Substitutions in a nanobody against a mycobacterial protein

The target is a nuclear transport factor 2 family protein from Mycobacterium.

Target sequence: MPQTAADPPKSDEDQIREVLSGVVEAYNNADFNKYVSYFCPSERSGLGDVSQLRQNRSDTGRLSFDDISIDVTGDTAKVTATATVENEDEPDTQTVDFVKEDGRWMMLLFEDKCSA

Starting nanobody, numbered sequentially along its chain: EVQLVESGGGLVQPGGSLRLSCAASGFTRSYKYMSWVRQAPGKGLEWIGRINPFGIIKYNPSLKSLVTISRDNSKNTLYLQMNSLRAEDTATYYCARNDDDDSRSSDLDADYWGQGTTVTVSS

Structure prediction before any mutation:
């Protein structure tokens, strides 16, 4: 099959990496609307408001992820990453879930199901 | 030995503010899921909010306008700032920690609990 467009189609892994990059950028800029948009709908009501996001961002300093490993299974993925924040000494490595719904990968962090 | 010790409770007037502390000691990892939970006299446990290892915080939507969770890694301490307190906020406030890697455990599931600190909101 011929390739089309300037870029190849993005894999699920590439899409998930873009979501991770997006959530980090939104957190670091305290851009609440973008920040919540990267989470599953079930998560959004619990993520607070812009003033709480600003407080969290101020408390932690800038966030970055390293050593990202992505294990995709159909419309779910397990993502292991090492998080570092400026104001804390210890990086922490954690595995979090992503779910693809309606062609879009989103974080599922605290809830059992992605849809509300 | 691992411990969670809450402090900062006391008597406060309606409309007042209070900052509770939870000092953690003896844990081999600095961060896991940490929570604030409260219990009013004669009532069940009510989850307030939870911070995950990445520093992301989820709040109980009914309480989110009253509280702010924060932490100070250099003191291994979790904080609960409470503002505009009402008599119905009178409760014992507990700090809790879950070392399980399953982030979707019940909001009231925890491996370790503190002893609690009592807040009384009264004229």
């Amino acid at each position: 099959m011929p390739q089309t467009a300037a870029d190849p189609p993005k894999s699920d892994e590439d899409q998930i990496r873009e979501v991770l990059s997006g959530v980090v950028e939104a957190y670091n800029n305290a851009d609440f609307n973008k920040y919540v948009s990267y989470f599953c709908p079930s998560e959004r009501s619990g993520l607070g408001d812009v003033s709480q996001l600003r407080q969290n961002r101020s408390d932690t300093g800038r966030l970055s992820f390293d050593d990202i490993s992505i294990d995709v299974t159909g419309d779910t993925a397990k993502v292991t990453a090492t998080a570092t924040v400026e104001n804390e000494d210890e990086p922490d490595t954690q595995t979090v879930d992503f779910v693809k719904e309606d062609g879009r990968w989103m974080m599922l962090l605290f809830e059992d199901k992605c849809s509300a | 030995e691992v411990q969670l010790v809450e402090s900062g409770g006391g008597l406060v007037q309606p409309g007042g503010s209070l900052r509770l502390s939870c000092a953690a000691s003896g844990f081999t990892r600095s961060y896991k899921y940490m929570s604030w939970v409260r219990q009013a006299p004669g009532k069940g446990l009510e989850w307030i909010g939870r911070i995950n290892p990445f520093g992301i915080i989820k709040y109980n939507p009914s309480l989110k306008s009253l509280v702010t969770i924060s932490r100070d890694n250099s003191k291994n301490t979790l904080y609960l700032q409470m503002n505009s307190l009402r008599a119905e906020d009178t409760a014992t406030y507990y700090c809790a920690r879950n070392d399980d890697d399953d982030s979707r455990s019940s909001d009231l599931d925890a491996d370790y609990w503190g002893q609690g600190t009592t807040v009384t909101v009264s004229s």

All structures and outcomes here are computed predictions, with nothing measured in a laboratory.

Q: What happens with threonine in place of Tyr59 and tyrosine in place of Arg104? In the binder's CDR2, Tyr59 pairs backbones with target Gly46 and rests against Gln52. In CDR3, Arg104 forms a salt bridge with target Asp97 and touches Leu108, Phe110 and Glu111.

A: Computed binding goes down, so the starting design stays. No reliable pose emerges to show which substitution is responsible.

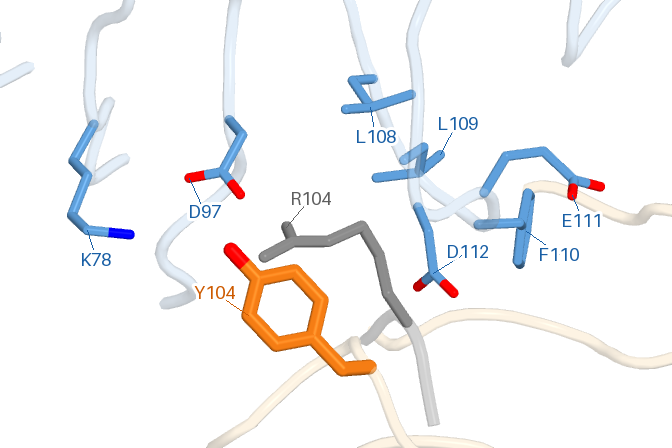
Tyrosine (orange) in place of Arg104 (gray), overlaid on the earlier pose, with target residues including Asp97 and Phe110 in blue. Only one of the repeated predictions is pictured each time, with dashes for its possible hydrogen bonds; only those that persist from model to model count as bonds in the text.

Q: What about histidine in place of Pro53 and tyrosine in place of Phe54, both in CDR2? Pro53 lies against target Asp92 and Gln94, and Phe54 against target Phe65, Ala83 and Gln94.

A: Computed binding is about unchanged, and neither is kept. Both residues retain those contacts, while the tyrosine also reaches target Val96 and hydrogen-bonds to the backbones of Ala81 and Gln94. These extra contacts bring no clear gain.

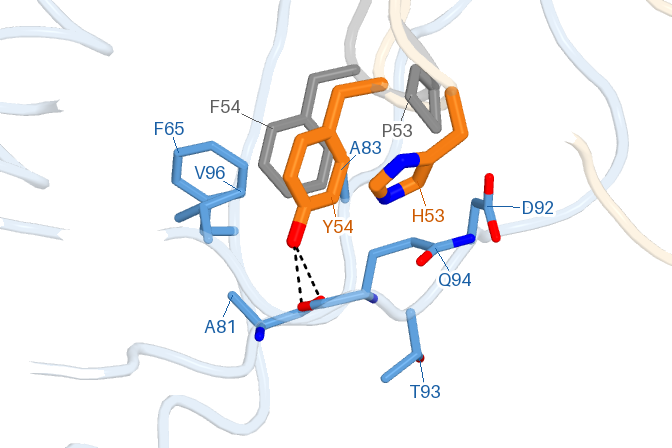
Histidine in place of Pro53 and tyrosine in place of Phe54, with target Phe65, Asp92 and Gln94.

Q: How does CDR3 respond to valine in place of Ser103 and histidine in place of Arg104? Ser103 hydrogen-bonds to the backbone of target Leu109, and Arg104 pairs with target Asp97.

A: The calculation has no clear preference, and the starting design remains. The pose is uncertain, but the result suggests that arginine is not indispensable here.

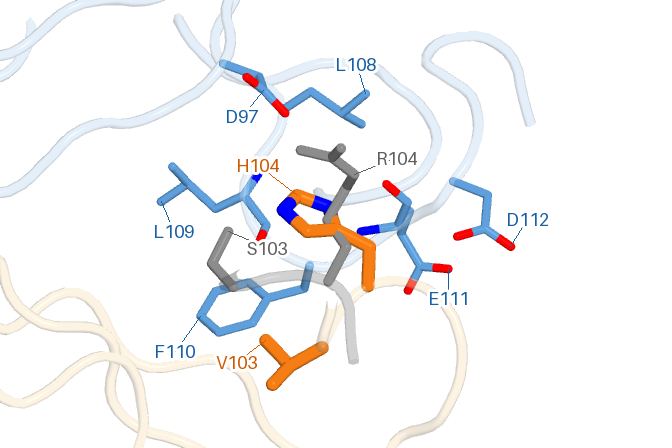
Valine in place of Ser103 and histidine in place of Arg104, with target Asp97, Leu109 and Phe110.

Q: What comes of serine in place of Tyr59, beside target Gly46 and Gln52, with tyrosine in place of Arg104, the partner of target Asp97?

A: This design is disfavored by the calculation and cannot be placed reliably. Serine may be too small to cover the surface that the Tyr59 ring did, though either substitution could be responsible.

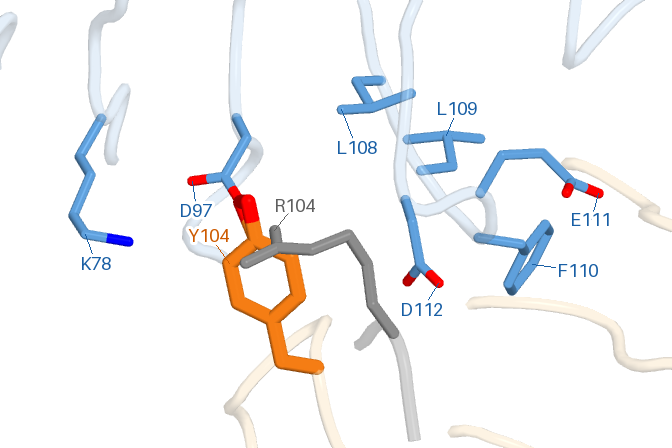
Tyrosine in place of Arg104, with target Asp97, Leu108 and Phe110.

Q: And methionine in place of Tyr59 with isoleucine in place of Arg104? These put nonpolar side chains where the originals meet target Gln52 and Asp97.

A: Computed binding falls, again without a dependable pose. Isoleucine cannot form a salt bridge, but the earlier tolerance of histidine cautions against blaming that alone.

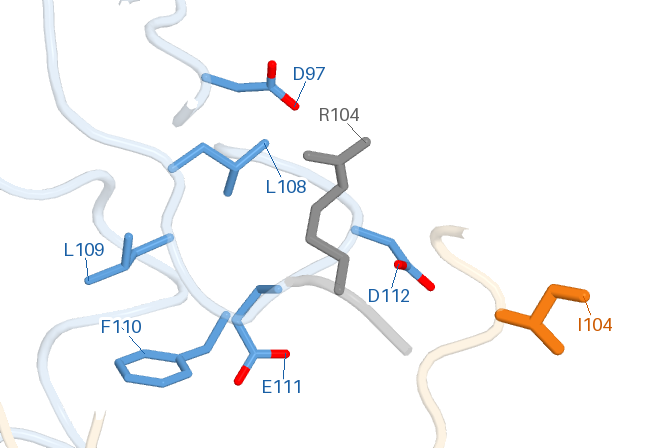
Isoleucine in place of Arg104, overlaid on the earlier pose, with target Asp97 and Phe110.

Q: What follows from asparagine in place of Pro53 and leucine in place of Phe54? The proline touches target Asp92 and Gln94, and the phenylalanine touches target Phe65, Ala83 and Gln94.

A: Computed binding holds about level, and the pair is set aside. Asn53 hydrogen-bonds to target Asp92 and Gln94, while Leu54 keeps target Phe65 and Ala83 but loses Gln94. New polar bonds may offset reduced packing.

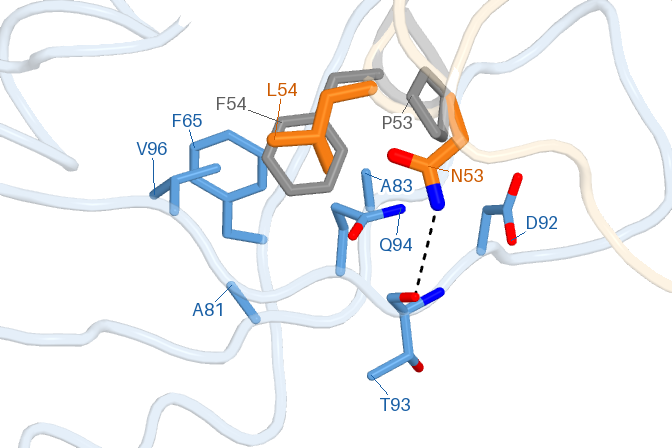
Asparagine in place of Pro53 and leucine in place of Phe54, with target Phe65, Asp92 and Gln94.

Q: What if asparagine in place of Pro53 comes with alanine in place of Gly55? Pro53 meets target Asp92 and Gln94, whereas Gly55, also in CDR2, has no consistent contact.

A: The calculation strongly favors this pair, making it the best design so far. Asn53 rests on target Asp92 and bonds through its backbone to Gln94, while the Ala55 backbone bonds to target Asn56. Binder Phe54 also reaches target Ala81, binder Asn52 meets target Gln94, and binder Tyr33 bonds to the backbone of target Leu109. Replacing proline and glycine may reshape the loop to fit better, but neither substitution is tested alone. Both carry forward.

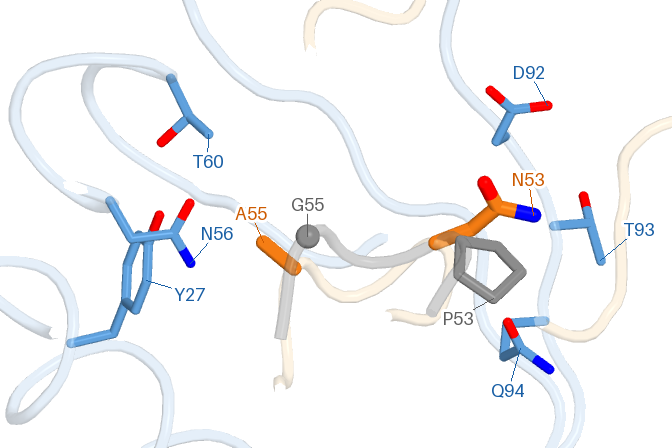
Asparagine in place of Pro53 and alanine in place of Gly55, with target Asn56, Asp92 and Gln94.

Q: How does this design take aspartate in place of Asn52 and histidine in place of Tyr59? In CDR2, Asn52 touches target Gln94, while Tyr59 bonds to target Gly46 and lies against Gly48 and Gln52.

A: Computed binding drops sharply, and the pose is unresolved. One possible reason is that aspartate brings negative charge toward an already acidic surface.

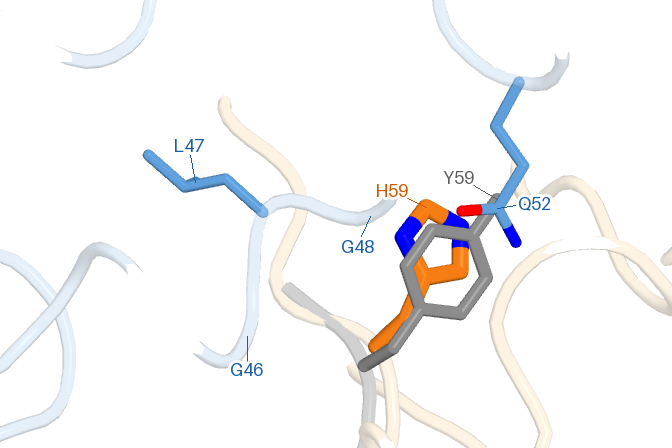
Histidine in place of Tyr59, with target Gly46, Gly48 and Gln52.

Q: What about valine in place of Tyr33 and leucine in place of Asn53? Tyr33, in CDR1, contacts target Phe110 and the Leu109 backbone, and Asn53 engages target Asp92 and Gln94.

A: The pair is strongly disfavored by the calculation. Val33 makes no lasting contact, and binder Arg71 and Asn73 lose contacts with target Glu88. Leu53 still touches target Asp92 and Gln94, but a nonpolar side chain probably suits them less well than asparagine.

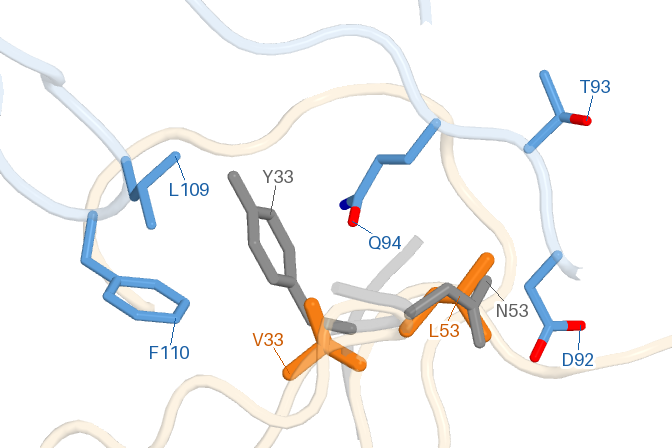
Valine in place of Tyr33 and leucine in place of Asn53, with target Asp92, Gln94 and Phe110.

Q: What is the effect of phenylalanine in place of Ile57 and serine in place of Arg104? Ile57, in CDR2, leans on target Asn56. Arg104 pairs with target Asp97, touches Leu109 and Phe110, and bonds to the Glu111 backbone.

A: Computed binding goes far down. Phe57 still meets target Asn56, but Ser104 has no stable partner. Losing the long side chain's reach is a plausible cause, though the bulkier Phe57 may contribute.

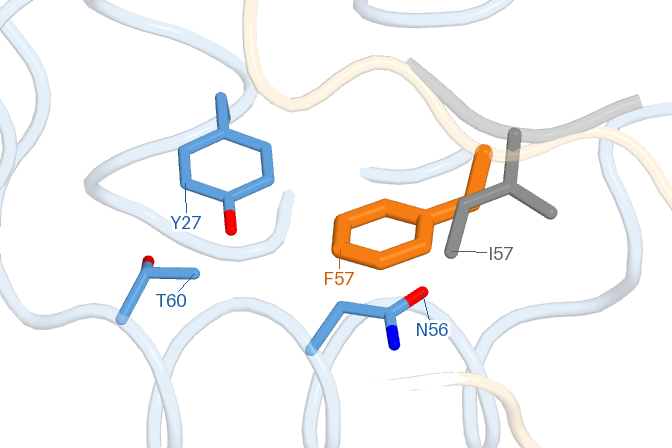
Phenylalanine in place of Ile57, with target Tyr27, Asn56 and Thr60.

Q: How does the binder fare with phenylalanine in place of Ser30 and tyrosine in place of Arg104? Ser30, in CDR1, hydrogen-bonds to target Asp92, and Arg104 spans target Asp97 and the Phe110 loop.

A: The calculation disfavors it. Phe30 finds no regular contact, while Tyr104 lies along target Phe110, Glu111 and Asp112 without the salt bridge. Aromatic packing apparently fails to repay the lost polar interactions.

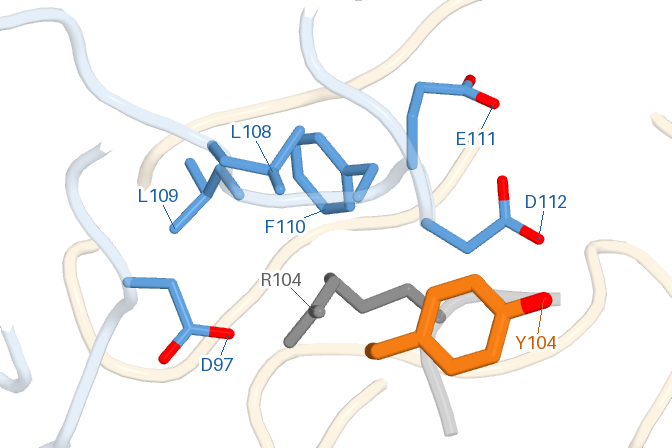
Tyrosine in place of Arg104, with target Asp97, Phe110, Glu111 and Asp112.

Q: What happens with serine in place of Asn52, which touches target Gln94, and glutamine in place of Tyr59, which meets target Gly46, Gly48 and Gln52?

A: There is a large fall in computed binding. Ser52 touches target Phe110 instead, and binder Asn53 loses its bond to target Gln94. Gln59 keeps only the backbone bond to target Gly46, suggesting that the tyrosine ring adds something beyond that bond.

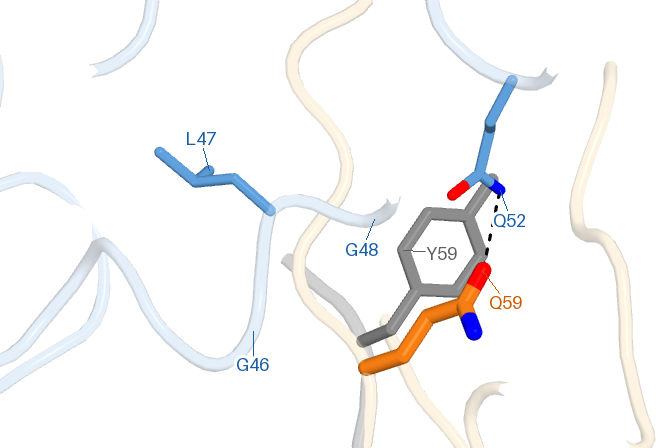
Glutamine in place of Tyr59, with target Gly46, Gly48 and Gln52.

Q: And lysine in place of Ser30 with histidine in place of Asn53? Both original residues contact target Asp92, and Asn53 also bonds to target Gln94.

A: This design is heavily disfavored by the calculation. Lys30 reaches target Glu90, Asp92 and the Pro91 backbone, but His53 keeps only target Asp92. Binder Asn52, Asn73 and Ser74 also lose contacts, so the larger side chains may disturb the surrounding fit.

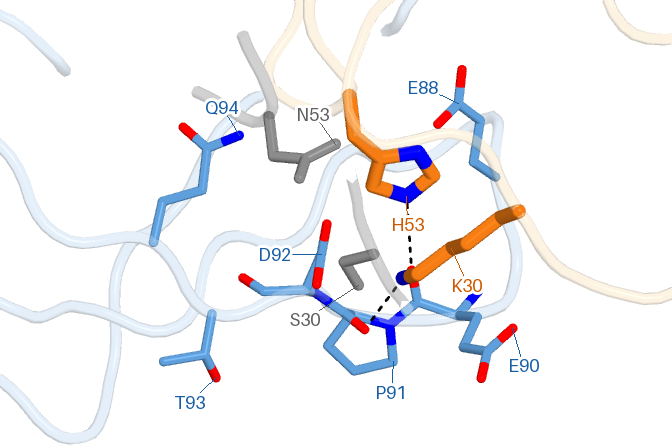
Lysine in place of Ser30 and histidine in place of Asn53, with target Glu90, Asp92 and Gln94.

Q: What comes of serine in place of Tyr33 and arginine in place of Asn98? Tyr33 engages target Leu109 and Phe110, while Asn98, in CDR3, has no persistent contact.

A: Computed binding goes down. Neither new residue holds on to the target, and contacts elsewhere are both gained and lost, leaving the cause unclear.

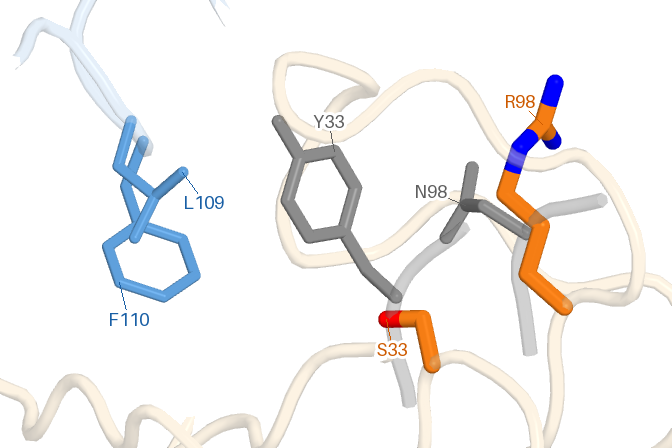
Serine in place of Tyr33 and arginine in place of Asn98, with target Leu109 and Phe110.

Q: What about proline in place of Asp101 and glycine in place of Ser105? Neither of these CDR3 residues consistently touches the target.

A: Computed binding goes up, and both substitutions join the best design so far. Pro101 has no regular partner, and Gly105 only grazes target Phe110. Binder Asn52 gains contact with that ring, while binder Tyr33 lets go of target Leu109 and Phe110. These contacts do not explain the gain, which might reflect loop shape or less negative charge.

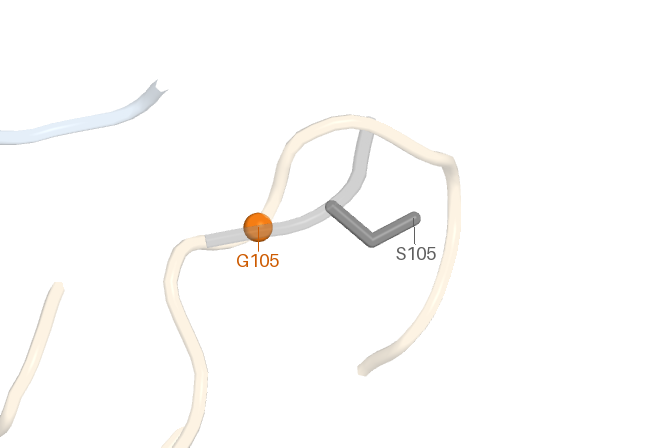
Glycine in place of Ser105, with no target residue near enough to draw.

Q: What follows from methionine in place of both Ser30 and Asn53? Ser30 now only brushes target Asp92 and Thr93. Asn53 rests against target Asp92 and Gln94, with hydrogen bonds to Thr93 and Gln94.

A: The calculation strongly disfavors this design and gives no trustworthy pose. Methionine lacks asparagine's hydrogen-bonding amide, which may matter against this polar stretch.

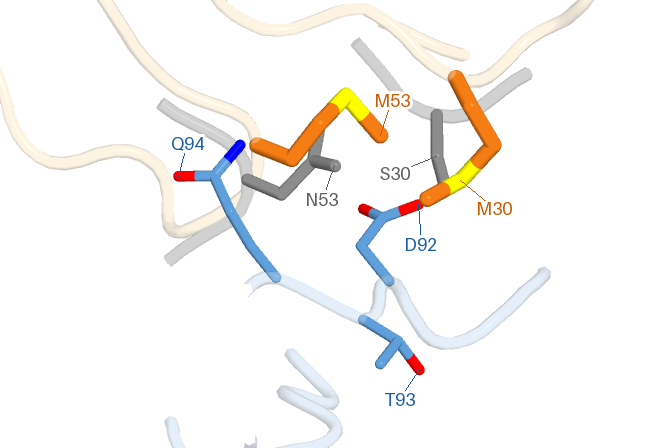
Methionine in place of Ser30 and Asn53, with target Asp92, Thr93 and Gln94.

Q: How about arginine in place of Tyr59 and tyrosine in place of Arg104? Tyr59 still meets target Gly46, Gly48 and Gln52, while Arg104 pairs with target Asp97 and lies along Leu108 to Phe110.

A: Computed binding falls steeply, and the pair is dropped. The pose is too uncertain to reveal new contacts or a cause.

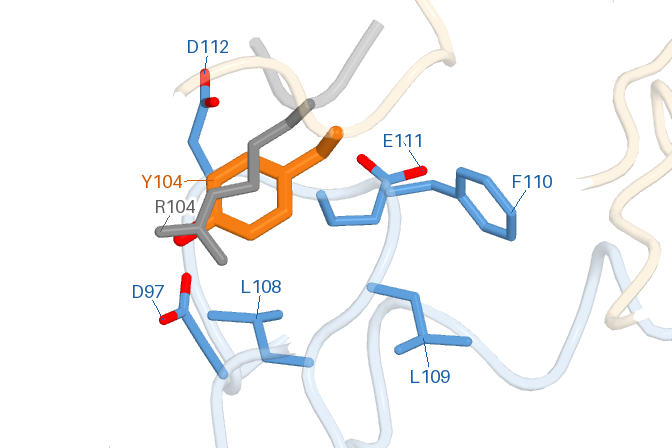
Tyrosine in place of Arg104, overlaid on the earlier pose, with target Asp97, Leu109 and Phe110.

The best design overall has asparagine in place of Pro53, alanine in place of Gly55, proline in place of Asp101 and glycine in place of Ser105. Its computed binding is far above the start's, and its interface is confidently predicted.

Final sequence: EVQLVESGGGLVQPGGSLRLSCAASGFTRSYKYMSWVRQAPGKGLEWIGRINNFAIIKYNPSLKSLVTISRDNSKNTLYLQMNSLRAEDTATYYCARNDDPDSRGSDLDADYWGQGTTVTVSS

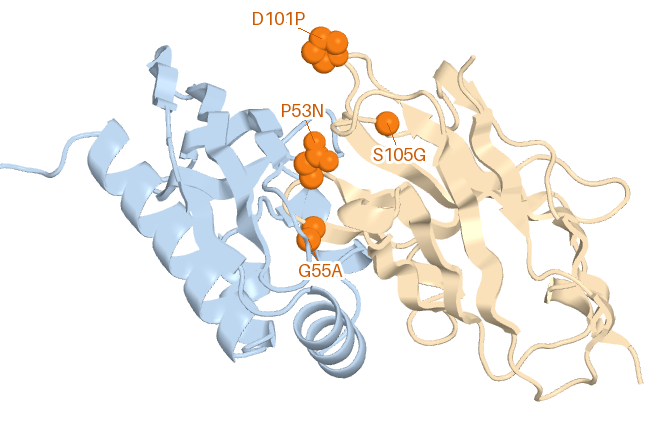
The whole final complex, with the target pale blue, the binder pale orange and side chains that differ from the start as orange spheres.

Against this target, the predictions favor an interface centered on CDR2. They favor a compact, polar Asn53 beside target Asp92 to Gln94, together with a small Ala55. Binder Phe54 sits on a largely hydrophobic patch that includes target Phe65, Ala83, Val96 and Met107, and tyrosine and leucine there each appear in a neutral pair. Binder Tyr59 supplies a ring against target Gly48 and Gln52. Also in the modelled interface, though never varied, are binder Ile56 against target Phe39 and Leu109, and binder Arg29, Lys58 and Arg71 in salt bridges with the target's acidic residues.

In CDR3, the predictions favor Pro101 with Gly105, alongside a long, positive Arg104 reaching target Asp97 and Phe110, although histidine at 104 is tolerated in an early design. They disfavor designs that replace binder Tyr59, Asn52 or Tyr33, enlarge Ser30, or trade Asn53 for a bulkier residue. Because every substitution comes paired with another, these preferences are firmer for the pairs than for any single position.